Designing a minibinder against a DUF3310 domain-containing protein

The target is a DUF3310 domain-containing protein from Megasphaera elsdenii.

Target sequence: MIHHPDHYTWRGTECTKAIKIMTSGATGADAMYIGNIVKYLYRYPAKGTPLKDLMKARQYLDFLITTEEVKEKKREKDK

Starting binder sequence: NIEGDKKAQKAFEKIDDKFADLYLGKPSVSDKDIEEDLKEFEKLIKKVSPSEKPKFEHLHFLQKKQLERR

Computed backbone of the complex, before any changes:
Amino acid sequence: MIHHPDHYTWRGTECTKAIKIMTSGATGADAMYIGNIVKYLYRYPAKGTPLKDLMKARQYLDFLITTEEVKEKKREKDK
Amino acid sequence: NIEGDKKAQKAFEKIDDKFADLYLGKPSVSDKDIEEDLKEFEKLIKKVSPSEKPKFEHLHFLQKKQLERR
């Protein structure tokens, strides 16, 4: 028997594989935010604290949003 | 340095966990608790590797914005 399922394997595919796919085009801080979003969305149904995991996924999405807002402000200043 | 990098990462994660508890309405966490942790995080950032410092400064900025938006 392969290692038994847990909150990082329970979907039939390893969480780390999903993270690799979703971060393959991202670099630096963006890759870290995307990776955490994927992690928390992957595991929340199987972890004992699903609402907390969903809130953490939301927090990293807010980080991405803030990062994009800063980039948009810089482009607007260049007009 | 590596130990400073690890301490800064842990400080970031502690604040992240408190935000989750705060948004869920847990009474053991307040905005002031997060403010105090952000000050400690800022101090730890001064001791991180030069190559890591911009990353941690940006993470500190994002968490500070997250608190202000509450």

All structures and binding effects described here are computed predictions, not experimental findings.

1. D21Q is predicted to be deleterious. In the starting design, which is the first parent sequence, Asp21 on helix 1 forms a salt bridge with the target's Lys52. With glutamine there, the binder has no reliable placement, probably because a neutral amide cannot replace the attraction between opposite charges. Asp21 stays.

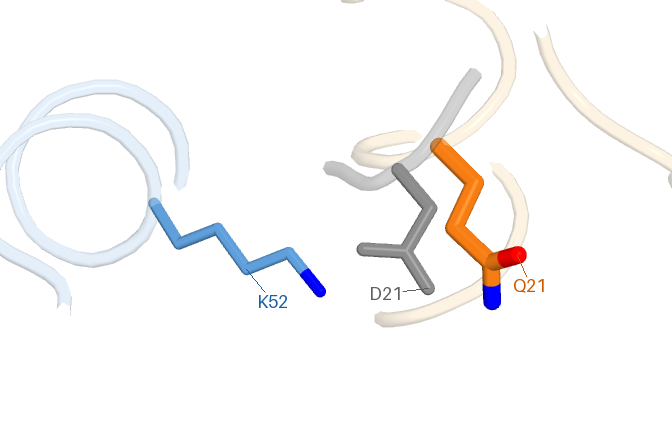
D21Q beside target Lys52, with the old side chain in gray, the new one in orange and the target in blue. Throughout, dashed lines are the polar contacts of just the one model drawn; only those that persist from model to model count as bonds in the text.

2. With F61Q, the modelled interface deteriorates. The binder's Phe61, on helix 3, only grazes target Thr66, yet glutamine leaves the binding mode uncertain. So faint a contact does not explain the loss, and the substitution is dropped.

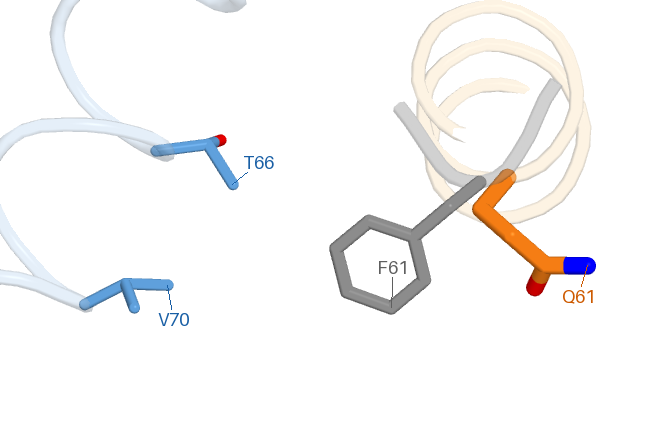
F61Q with target Thr66 and Val70.

3. L59P is predicted to be neutral. Leu59 on the binder's helix 3 rests against target Tyr33, which proline hardly reaches. The binder's neighbouring His58 now packs against that ring and may make up the difference. The parent sequence keeps leucine.

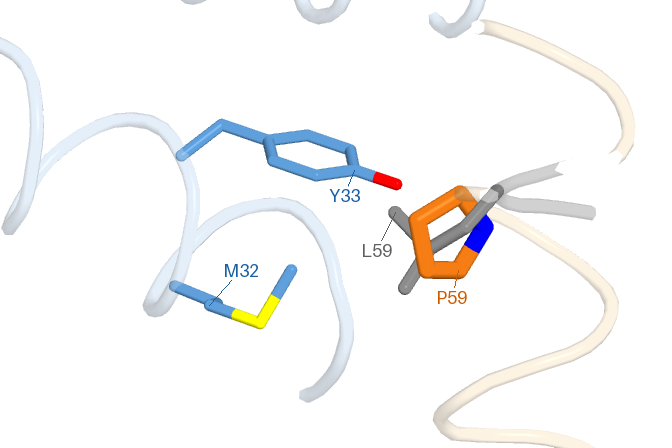
L59P with target Met32 and Tyr33.

4. The prediction for D17Y is deleterious. Asp17 on the binder's helix 1 forms salt bridges with target Lys52 and Lys56. Tyrosine puts a bulky, uncharged ring in place of the carboxylate, and no dependable bound arrangement emerges. Asp17 is retained.

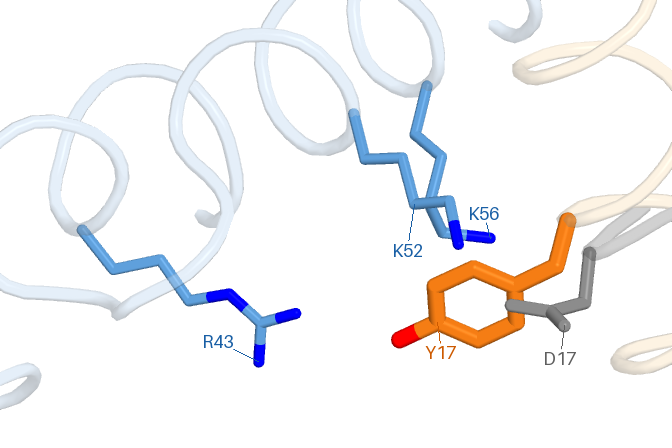
D17Y with target Arg43, Lys52 and Lys56.

5. D17Q is also predicted to be deleterious and is set aside. Glutamine is polar and slimmer than tyrosine, but it too gives up the salt bridges to target Lys52 and Lys56, and the binder's position is again uncertain. Lost charge is the likely common cause.

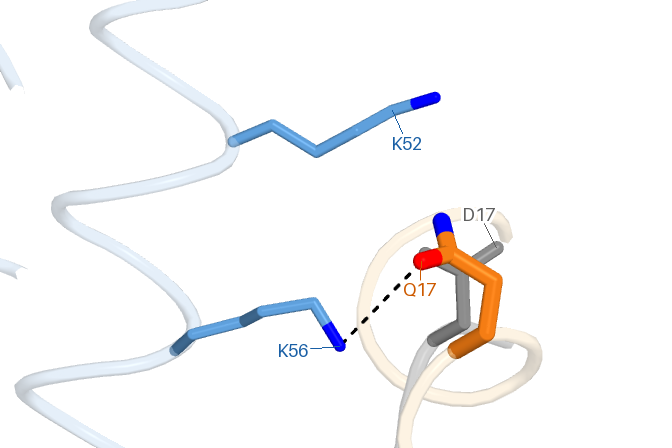
D17Q with target Lys52 and Lys56.

6. With F19M, the modelled interface improves. Phe19 on the binder's helix 1 only brushes target Gln59, whereas methionine packs against it. The binder also gains packing from Ala20 to target Met55 and from Tyr23 to target Arg58, while its Gln66 hydrogen-bonds to the backbone of target Gln59. A flexible chain in place of a rigid ring may let the helices settle closer. F19M joins the parent sequence.

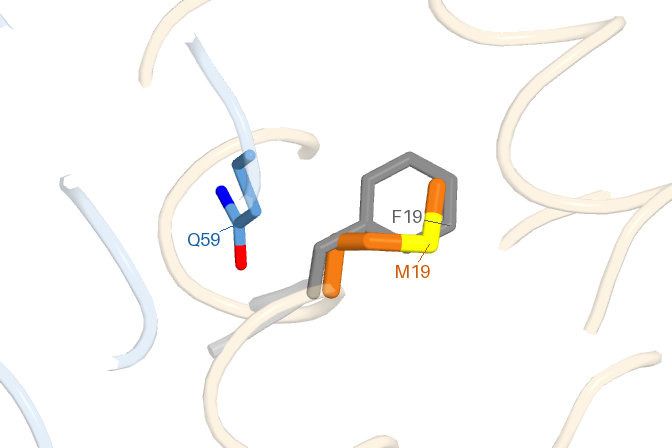
F19M with target Gln59.

7. L62Y is predicted to be strongly deleterious. Leu62 on the binder's helix 3 nestles among target Tyr33, Phe63 and Thr66, and with tyrosine the complex can no longer be modelled with confidence. This largely nonpolar patch probably lacks room for a longer ring with a polar tip. Leu62 stays.

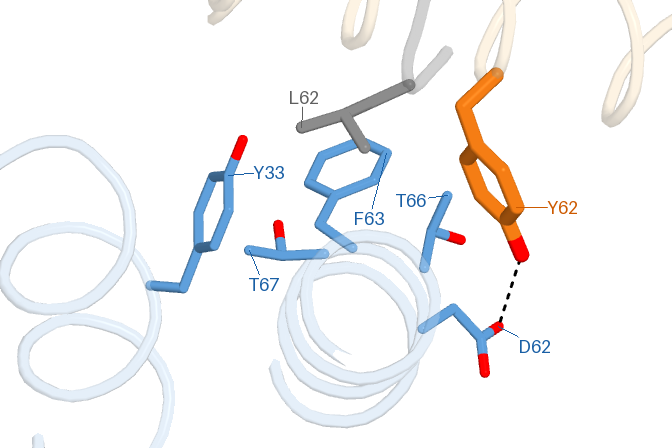
L62Y with target Tyr33, Asp62, Phe63, Thr66 and Thr67.

8. D16V is predicted to be strongly beneficial. Asp16 on the binder's helix 1 packs against target Lys56, forms a salt bridge with it and hydrogen-bonds to target Gln59. Valine gives up the polar side-chain bonds, but keeps the Lys56 packing and a backbone hydrogen bond to Gln59, and adds packing on target Tyr60. Elsewhere, binder Tyr23 reaches target Gln59 and binder Leu59 reaches target Met32, although binder Ala20 loses its backbone bond to Gln59. The site seems to prefer a nonpolar group against the lysine's stem and the tyrosine's ring. D16V is carried forward.

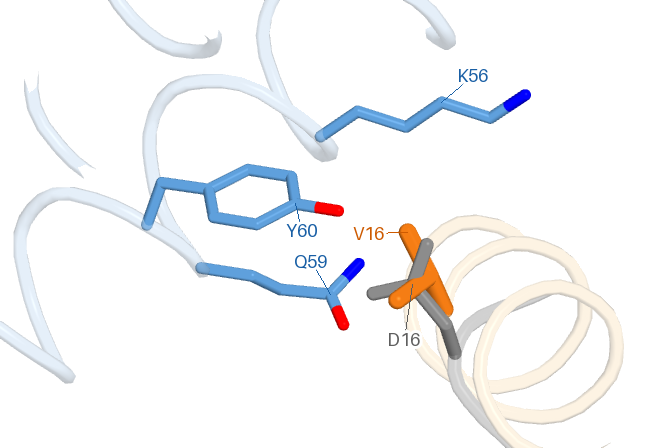
D16V with target Lys56, Gln59 and Tyr60.

9. The modelled interface deteriorates with L59F. The binder's Leu59 lies against target Met32 and Tyr33. Phenylalanine trades that packing for contact with target Phe63 and a backbone hydrogen bond to Tyr33, while binder Phe12 picks up Met32. The rigid ring may fit the original spot poorly, and it is not kept.

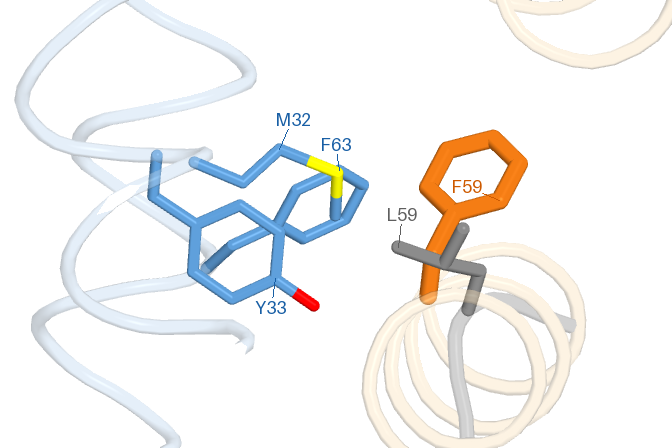
L59F with target Met32, Tyr33 and Phe63.

10. F61H comes out neutral in the prediction. The binder's Phe61 only skims target Thr66, and histidine makes no lasting contact, so little changes at the interface. The parent sequence stays as it is.

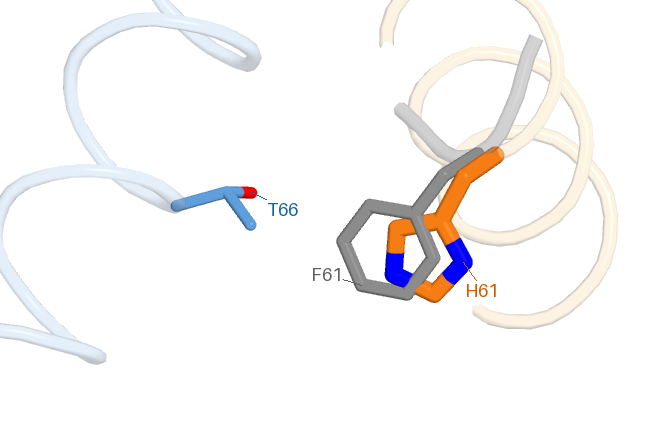
F61H with target Thr66.

11. D17Q, now on the parent sequence carrying D16V+F19M, is predicted to be strongly deleterious. The salt bridges from binder Asp17 to target Lys52 and Lys56 go, along with any reliable placement. With the binder's adjacent Asp16 already replaced, this charge may matter even more. Asp17 remains.

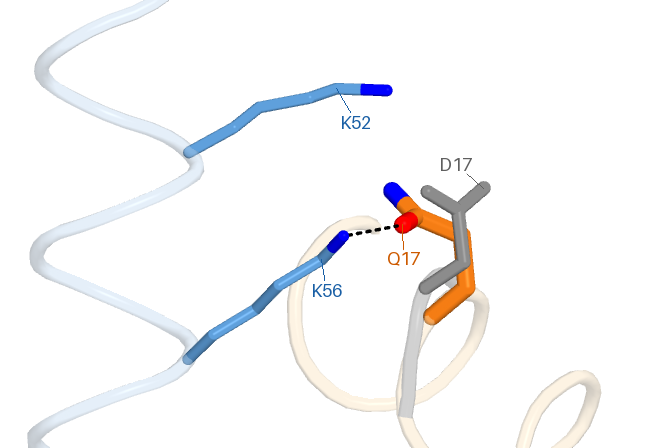
D17Q with target Lys52 and Lys56.

12. M19V leaves the modelled interface about as good as before. Valine packs against target Gln59 as methionine does, and binder Asp17 gains packing on target Lys56. Either nonaromatic, hydrophobic side chain appears to serve here, and the parent sequence keeps Met19.

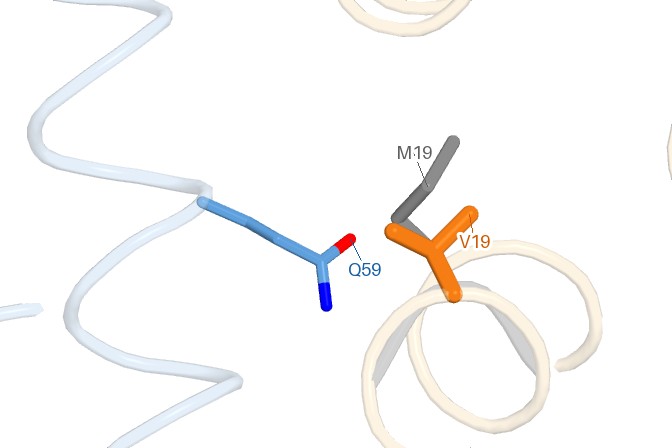
M19V with target Gln59.

13. With V16N, the modelled interface deteriorates sharply. Asparagine retains the backbone hydrogen bond to target Gln59 and adds a hydrogen bond to target Tyr60, but loses valine's packing on target Lys56 and Tyr60. Binder Tyr23 also comes off Gln59. A polar bond seems poor compensation for the nonpolar contact, and Val16 stays.

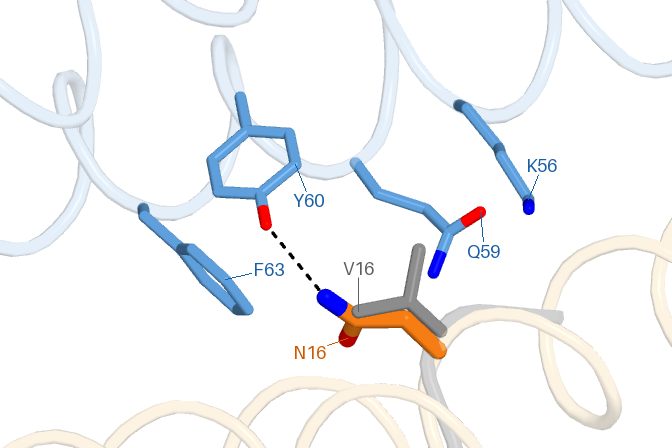
V16N with target Lys56, Gln59, Tyr60 and Phe63.

14. A20V is predicted to be strongly deleterious. Ala20 on the binder's helix 1 touches target Lys52, and valine also reaches target Met55, Lys56 and Gln59. Binder Gln66 gains a hydrogen bond to Gln59 too. However, binder Val16 loses its Lys56 packing and its backbone bond to Gln59, and binder Met19 loses its packing on Gln59. The extra bulk probably props its neighbours away from the target. Ala20 is retained.

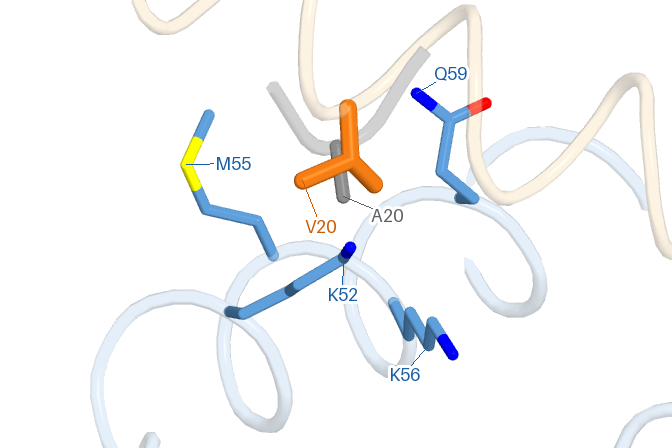
A20V with target Lys52, Met55, Lys56 and Gln59.

15. L59M is predicted to be beneficial. Like leucine, methionine lies against target Met32 and Tyr33, so the contacts change elsewhere. Binder Phe12, Asp17 and Lys55 gain packing on target Met32, Lys56 and Ala29, respectively, while binder Met19 and Tyr23 lose theirs on target Gln59 and Arg58. The unbranched chain may allow a better overall fit. L59M enters the parent sequence.

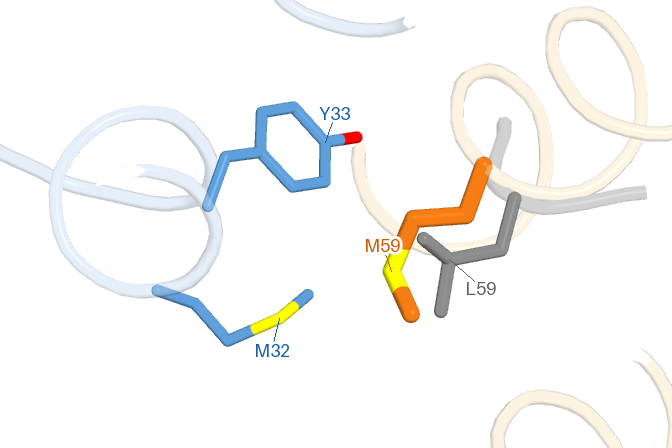
L59M with target Met32 and Tyr33.

16. F61H, tried on this new parent sequence, is again predicted to be neutral. Light contacts from binder Phe61 to target Thr66 and Val70 disappear. Binder His58 gains a hydrogen bond to target Tyr33 and packing on target Tyr33 and Thr67, with no clear net benefit. Phe61 stays.

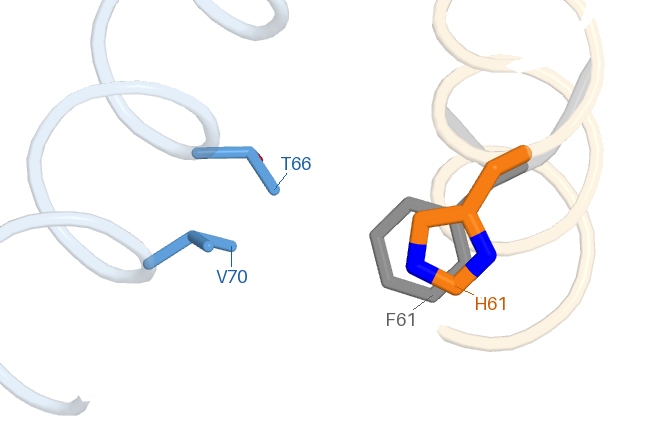
F61H with target Thr66 and Val70.

17. The modelled interface deteriorates with V16E. Glutamate preserves valine's packing on target Lys56 and Tyr60 and the backbone bond to target Gln59, and adds hydrogen bonds to target Tyr40 and Tyr60. Binder Met19 and Tyr23 recover the contacts lost in trial 15, while binder Phe12, Asp17 and Lys55 lose those gained there. Partly burying a charge may cost more than the new bonds repay. Val16 remains.

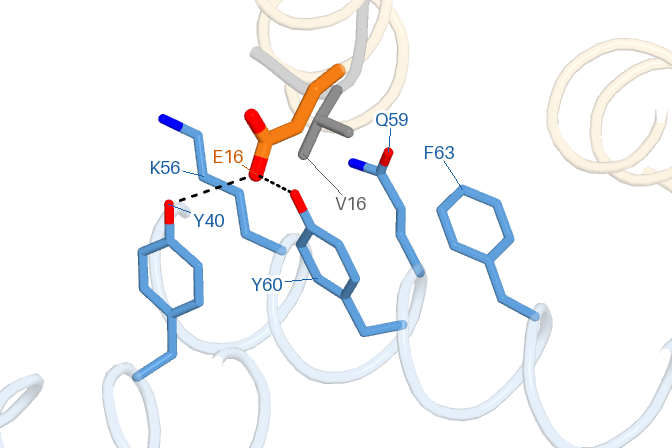
V16E with target Tyr40, Lys56, Gln59, Tyr60 and Phe63.

18. F12L is predicted to be strongly deleterious. Phe12 on the binder's helix 1 packs among target Met32, Tyr60 and Phe63. Leucine holds no consistent contact, and the binder docks differently, which suggests that the large aromatic ring is an anchor. Phe12 is kept.

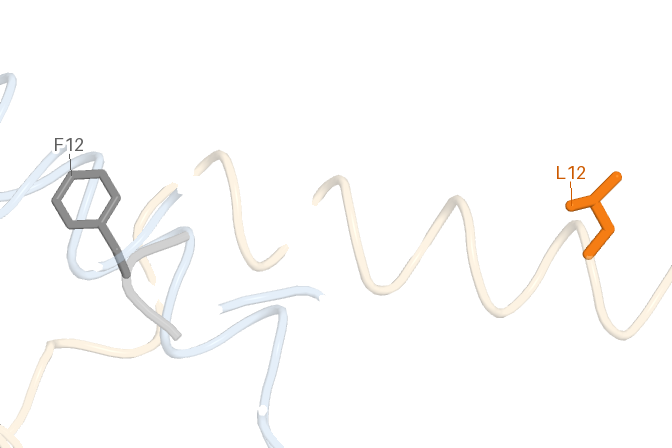
F12L with the old binder laid onto the new pose, where no target residue is near enough to be drawn.

The best design is the one from trial 15, carrying D16V+F19M+L59M. It is predicted to be far better than the starting design, and its interface is modelled with confidence.

Final sequence: NIEGDKKAQKAFEKIVDKMADLYLGKPSVSDKDIEEDLKEFEKLIKKVSPSEKPKFEHMHFLQKKQLERR

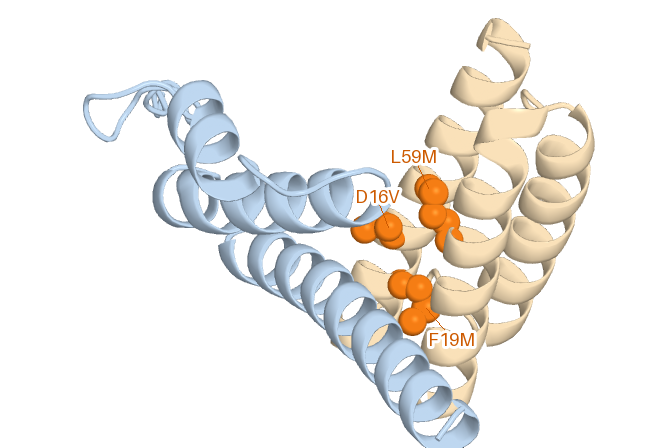
The final complex, with the target in pale blue, the binder in pale orange and the side chains of D16V+F19M+L59M as orange spheres.

Against this target, the predictions favor a binder that pairs hydrophobic packing with well-placed negative charge. On the binder's helix 1, that means an aromatic Phe12 against target Met32, Tyr60 and Phe63, and a compact, nonpolar Val16 against target Lys56 and Tyr60. It also means an acidic Asp17 facing target Lys52 and Lys56, and an acidic Asp21 facing Lys52. Binder position 19 accepts methionine or valine, and position 20 does better with a small alanine.

On the binder's helix 3, they favor a flexible Met59 against target Met32 and Tyr33, and Leu62 among target Tyr33, Phe63 and Thr66. The peripheral binder position 61 tolerates phenylalanine or histidine, though glutamine fares worse. The predictions argue against removing the binder's charge at 17 or 21, putting a polar side chain at 16, shrinking 12, enlarging 20, or placing an aromatic ring at 59 or 62.